# Fitting a minibinder to a DUF4242 domain

How can one small protein satisfy both a partly greasy helix and a loop whose backbone needs hydrogen-bond partners? That problem, with acidic side chains nearby, is posed by this site on a DUF4242 domain-containing protein from an Actinomycetota bacterium.

Target sequence: MGYYMLFQHSPGAASDTPLGIHVRKADVNALCVFSSGEAAATARDAAAPDYYMEAVTPDDVVSLAAIHGVDVVALDAYQAKPTTLVRTVDVVEALTS

Starting binder, 84 residues: MKKRKVRVEFKAYDKKTGKVFIAKKKDAVYDEKTEKKELEKTFSELYKKYPNHIFFALEFDEKGRMRIFLWNANKKKTKNFRRR

The two are predicted to dock like this:
């Protein structure tokens, strides 16, 4: 049981870029994190077909959010179910339980 | 042996406050084969000083390209996301 993110290959960069989403209701940018490989694959097929999937830890999520200046994580976006928003400061507690 | 001149910013995220600071800046010349071990040594030293923090590094080469290394304190390993 683990978490996944989707990354876009960036030929001119030495590290690839994680998928983000703009959350219109809250007017914030969020990093997309997925609670299963199936959820990540669904989102990839629906919104990001050129992205690839990688397993991530909650610490990886926090680090990437900090690097990309993002204060919110969108858990399981692009699913038939509602997306859960988690503040970056709450990620380690929320995702390690 | 391929060697690269880099500037590295090692950053620490305080889990309690959400604040980030630069814990160390380093000018280095890294061998491709040993780069991860050198970074892991520095991360381990910083973790001893700041055990309640999450660490990552931003590495800049001479052309200004940025490479990201994430630290896994439990495994004492670094990770960089890049498709080959």
């Amino acid at each position: 049981m683990g978490y996944y993110m989707l990354f876009q290959h960036s030929p001119g960069a030495a590290s690839d870029t994680p998928l983000g989403i703009h959350v219109r209701k809250a007017d914030v940018n969020a990093l997309c994190v997925f609670s299963s490989g199936e959820a990540a694959a669904t989102a990839r097929d629906a919104a990001a077909p050129d992205y690839y999937m990688e397993a991530v830890t909650p610490d990886d999520v926090v680090s990437l959010a900090a690097i990309h200046g993002v204060d919110v994580v969108a858990l399981d976006a692009y699913q038939a179910k509602p997306t859960t928003l988690v503040r970056t400061v709450d990620v380690v507690e929320a995702l390690t339980s | 042996m391929k060697k690269r001149k880099v500037r590295v910013e090692f950053k620490a995220y305080d889990k309690k406050t959400g604040k980030v600071f630069i814990a160390k800046k380093k000018d280095a010349v890294y061998d491709e084969k040993t780069e991860k071990k050198e970074l892991e040594k520095t991360f381990s030293e910083l973790y001893k000083k700041y055990p309640n923090h999450i660490f990552f590094a931003l590495e800049f080469d001479e052309k200004g390209r940025m490479r990201i290394f994430l630290w896994n304190a439990n495994k004492k390993k670094t990770k960089n996301f890049r498709r080959r």

All structures and effects on binding here are computed, not measured. Each mutant is compared with the parent sequence, meaning the best design so far.

## The helix face and the acidic patch

What does F56Y do to a binder strand residue that packs against the target's helical S63, A66 and I67? It is predicted to weaken binding sharply. Tyrosine keeps those neighbors, though binder R67 leaves target A14. The added hydroxyl may be costly to bury on this mostly nonpolar surface.

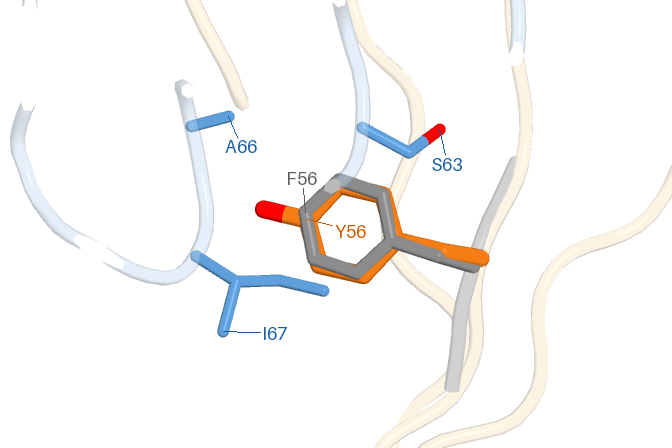
F56Y beside target S63, A66 and I67, with the old side chain gray, the new one orange and target residues blue. Dashes in these pictures mark polar contacts in a single prediction; a bond that most other predictions lack is treated as absent in the text.

Binder K79, on a strand, forms a salt bridge with target D60 and a hydrogen bond to the target's A55 backbone. How does K79G fare? Predicted affinity is far lower. Glycine makes no lasting contact, and other contacts rearrange. Losing the charge while loosening the strand probably explains the cost.

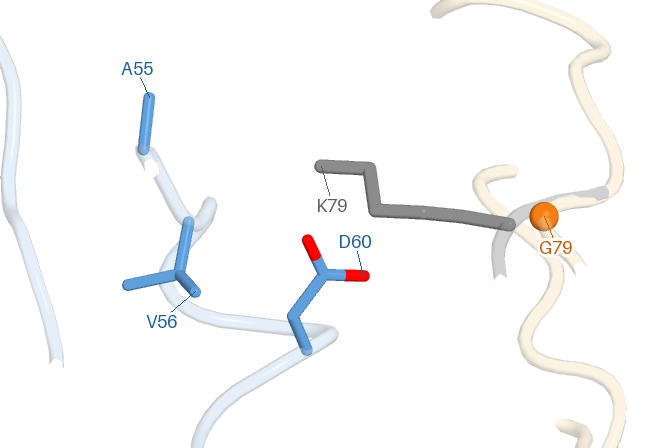
K79G near target A55, V56 and D60.

And K79R, replacing that same link to target D60 and A55? This swap is expected to help, and the mutant becomes the parent sequence. Arginine keeps lysine's partners and adds a salt bridge to target E54, its broad charged tip apparently spanning the acidic patch. Binder M66 and R67 also gain hydrogen bonds to the backbone of target S15 and A13, respectively.

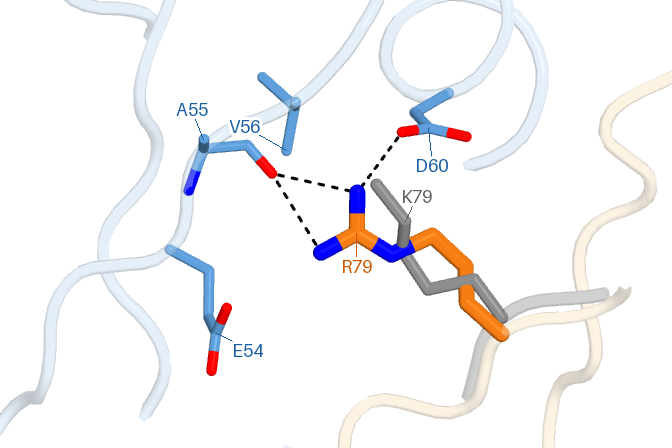
K79R with target E54, A55, V56 and D60.

## The binder's tail

What follows from R82L, where the binder's arginine rests on target A13 and hydrogen-bonds to its backbone? The mutant is expected to be a much weaker binder. Leucine only grazes target S15 and D16, and the new M66 and R67 bonds disappear. The target loop seems to need a donor that leucine's side chain lacks.

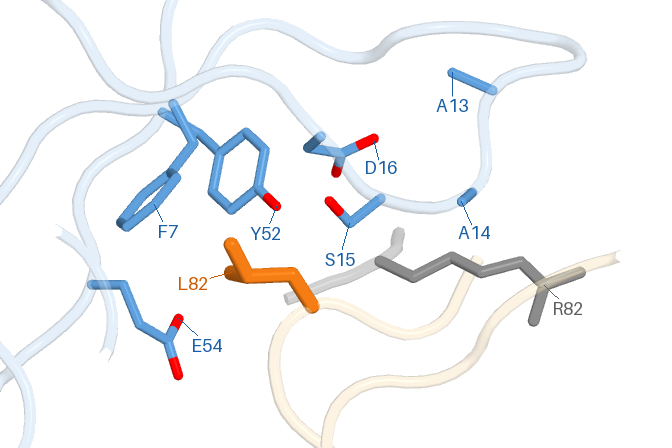
R82L near target A13, A14, S15, D16 and Y52.

Binder N80 hydrogen-bonds to target S15, so what happens with N80L? Predicted binding is reduced. Leucine finds no stable partner, and although binder Y13 gains contacts with target T88 and V89, these apparently cannot offset the lost polar link.

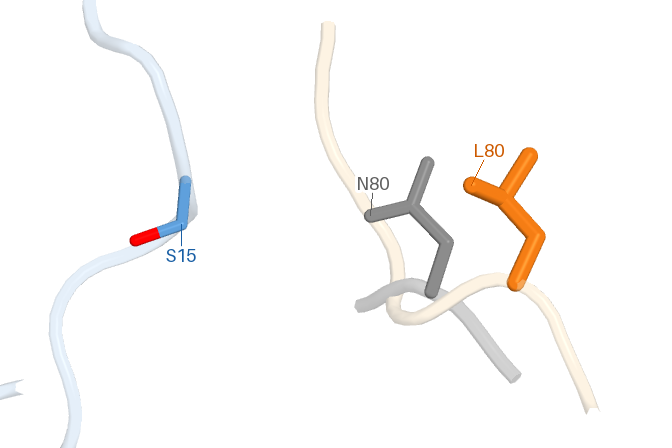
N80L beside target S15.

Binder R83 lies against target H9 and Y52, bonds through its backbone to D16 and pairs with E54. Does R83K matter? Predicted binding is essentially unchanged. Lysine loses the salt bridge but keeps the rest and adds a backbone hydrogen bond to target Y52. Packing and backbone contacts may count for more here than the charge pair.

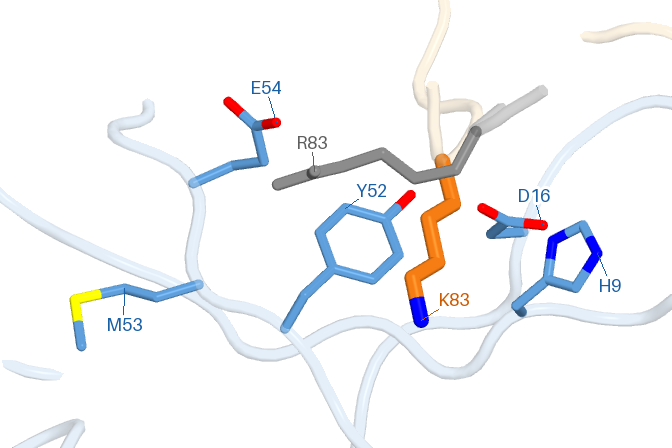
R83K with target H9, D16, Y52 and E54.

What about F81L, where the binder's ring packs on target F7, E54 and V56 and its backbone bonds to that of D16? Predicted affinity stays about level, so the parent sequence stands. Leucine touches target F7 and L64 but loses the D16 bond, while binder R82 and R83 gain contacts. An aromatic ring appears dispensable.

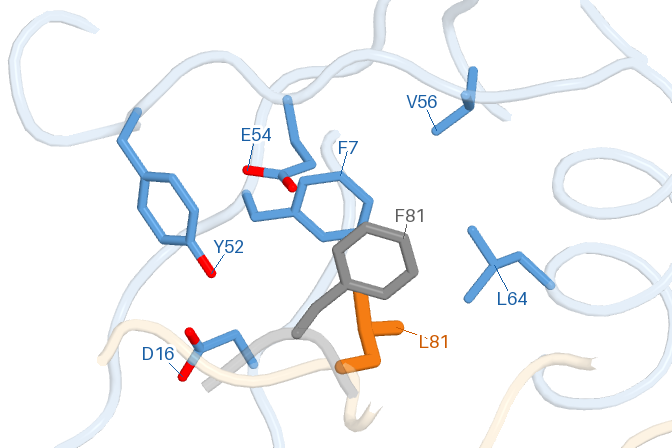
F81L among target F7, D16, E54, V56 and L64.

## Along the target's helices and loop

Binder Y13, on the first strand, leans on target V62. What comes of Y13W? It is expected neither to help nor to hurt appreciably. Tryptophan also reaches target T88 and V89, but extra surface at what is probably the rim need not add stability.

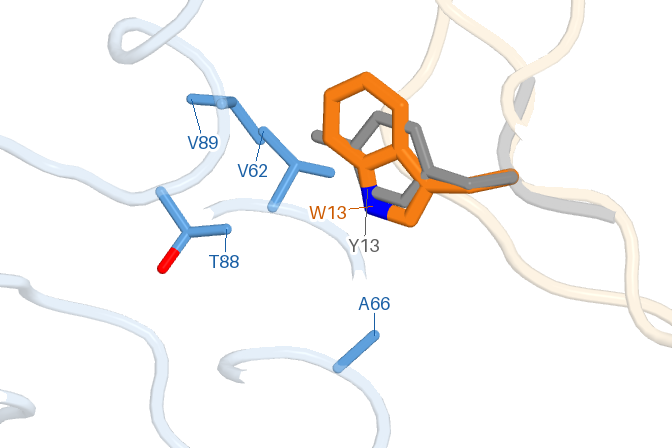
Y13W near target V62, T88 and V89.

How does M66I affect a binder strand residue whose backbone bonds to that of target S15? Predicted binding is greatly reduced. Isoleucine packs on target A14 instead, the S15 bond vanishes, and binder L58 leaves target I67. Branching near the backbone may shift the strand, since other mutants shed that bond without penalty.

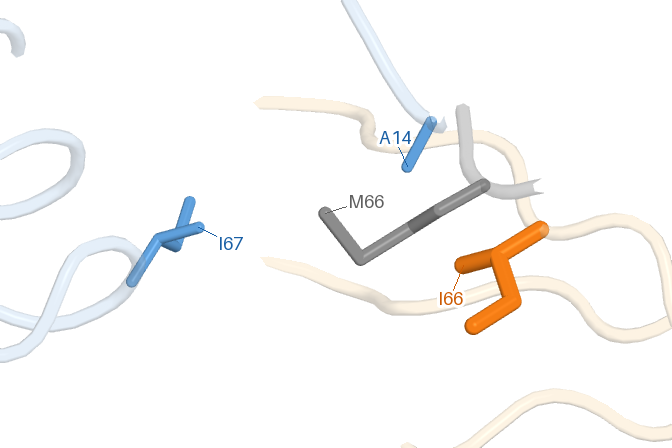
M66I near target A14 and I67.

What if N80R replaces the binder asparagine that bonds to target S15? The swap is expected to hurt. Arginine can donate hydrogen bonds, yet like leucine it settles on no partner. The position seems to suit a short polar side chain.

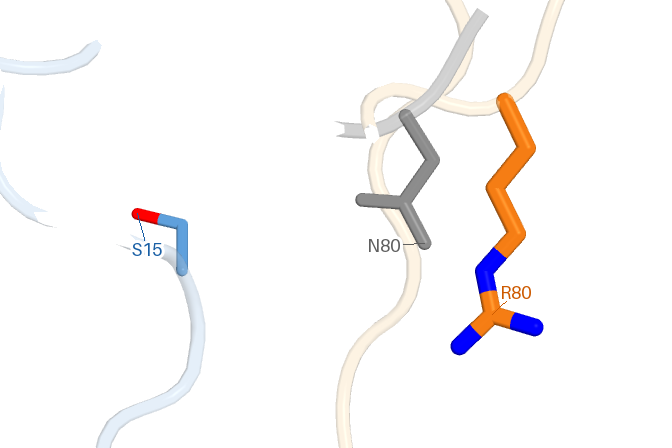
N80R beside target S15.

Binder R67, on a strand, touches target A13 and hydrogen-bonds to its backbone. What is the effect of R67L? Predicted affinity drops steeply, and the binder can no longer be placed reliably. Arginine may offer a useful polar surface to the loop, but its A13 bond is lost harmlessly in other mutants, so the contacts leave this unexplained.

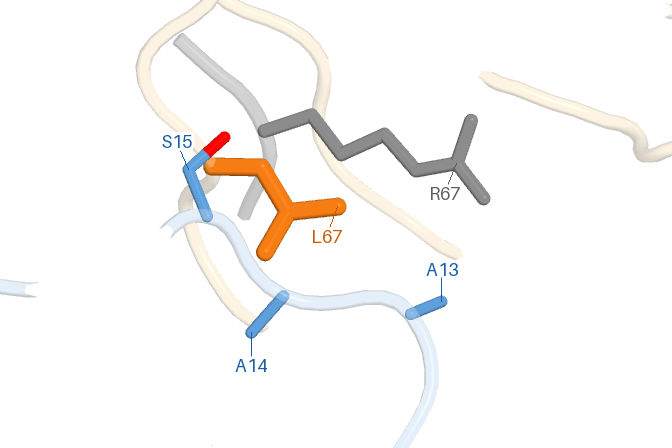
R67L laid onto the parent's pose, near target A13, A14 and S15.

How does F56T change the binder position that covers target S63, A66 and I67? It is predicted to weaken binding severely, with no trustworthy arrangement of the complex. Threonine is probably too small and polar to cover the helix. Together with tyrosine, this suggests a need for bulk without a hydroxyl.

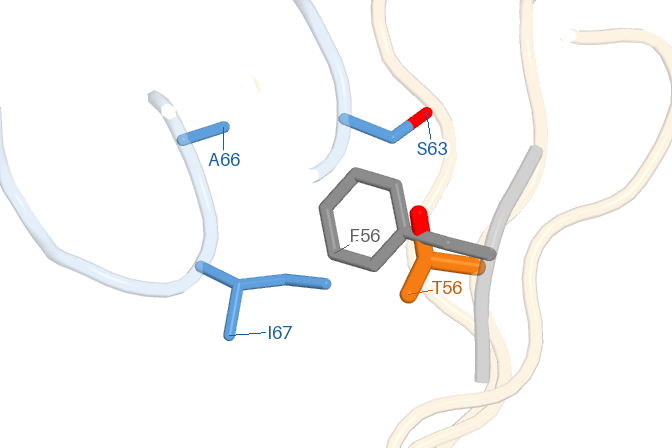
F56T laid onto the parent's pose, near target S63, A66 and I67.

## The tail and its surroundings

What does F81I do in place of the binder ring that meets target F7, E54 and V56, with a backbone bond to D16? Predicted affinity is higher, and this mutant, still carrying K79R, becomes the parent sequence. Isoleucine keeps the F7 and E54 packing and the D16 bond. Binder N80 gains a hydrogen bond to the target's A14 backbone, while M66 and R67 release S15 and A13. Isoleucine's preference for an extended backbone may align the tail better than leucine or phenylalanine does.

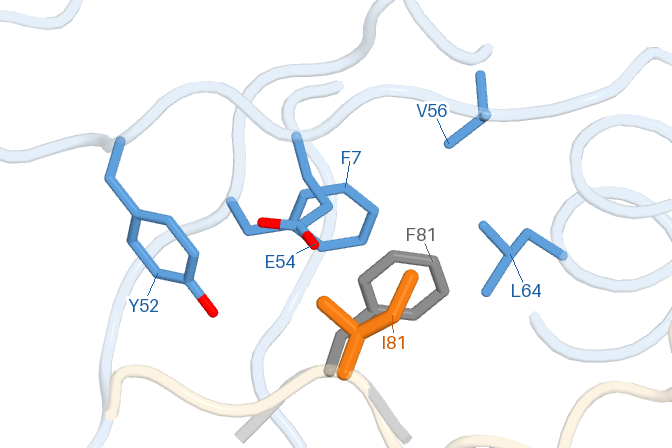
F81I among target F7, Y52, E54, V56 and L64.

Binder A73 sits in a loop with no persistent target contact. Does A73P make a difference? The mutant is expected to be a weaker binder. Proline merely brushes target D59, which explains little; its rigid ring may distort the binder's loop.

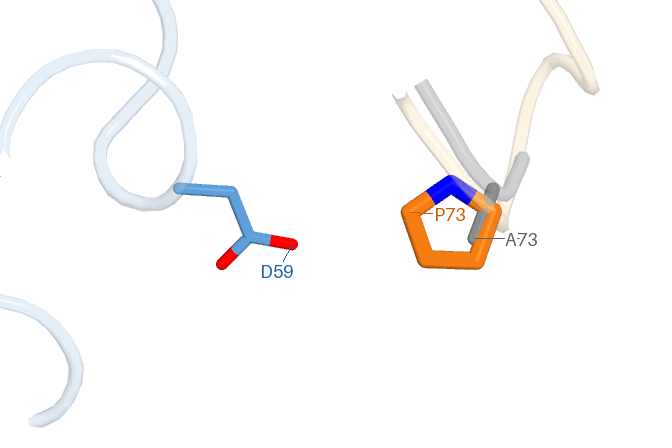
A73P near target D59.

In this parent sequence, binder R82 bonds to the target's P11 and A13 backbone, packs on A14 and D16, and forms a salt bridge with D16. How does R82L fare here? It is again expected to hurt badly. Leucine holds no contact, and binder I68 and N80 lose hydrogen bonds to the target loop, suggesting that arginine anchors its neighbors too.

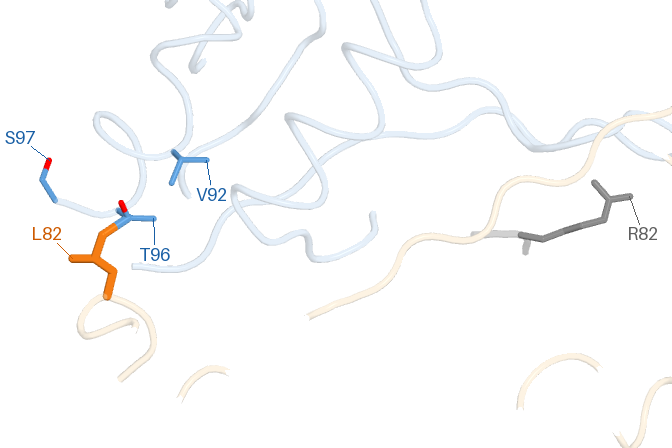
R82L with the old binder laid onto the new pose, near target V92, T96 and S97.

Binder F55, on a strand, only skims target S63. What does F55Y do? Predicted binding is about the same, and the parent sequence is retained. Tyrosine skims S63 too, its hydroxyl presumably lying clear of the interface.

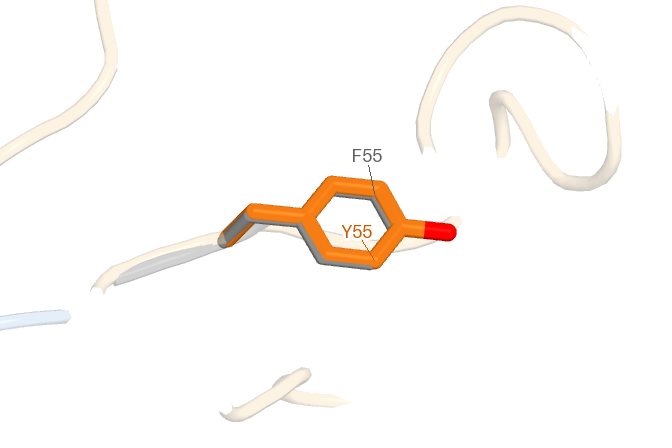
F55Y, with no target residue close enough to be drawn.

## What the target asks of a binder

The best design carries K79R/F81I. It has a confidently modelled interface and is expected to be a much stronger binder than the start.

Final sequence: MKKRKVRVEFKAYDKKTGKVFIAKKKDAVYDEKTEKKELEKTFSELYKKYPNHIFFALEFDEKGRMRIFLWNANKKKTRNIRRR

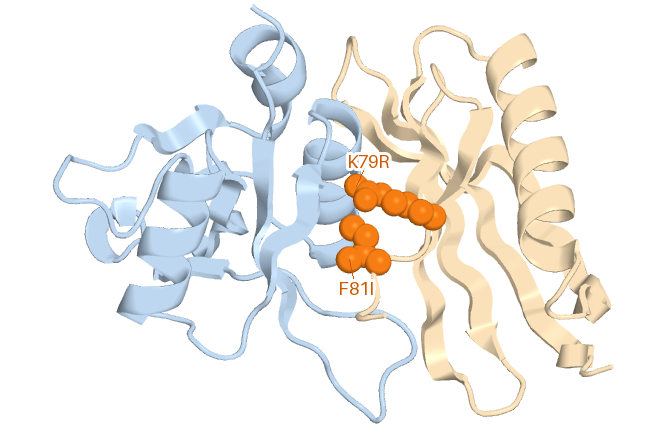
The final complex, with the target pale blue, the binder pale orange and the side chains changed by K79R/F81I as orange spheres.

The predictions favor nonpolar cover for the target's D59–I67 helix, centered on binder F56 and flanked by I54, L58, I68 and L70, though those flanking residues are untested. In the binder, they favor R79 across target E54 and D60, short polar N80 at S15, branched I81 against F7, and R82 gripping the P11–D16 loop. Binder M66 and R67 are best kept, while positions 13, 55 and 83 tolerate the conservative swaps tried. The changes to avoid in the binder are a hydroxyl at 56, isoleucine at 66, proline at 73, glycine at 79, arginine at 80, and leucine at 67, 80 or 82.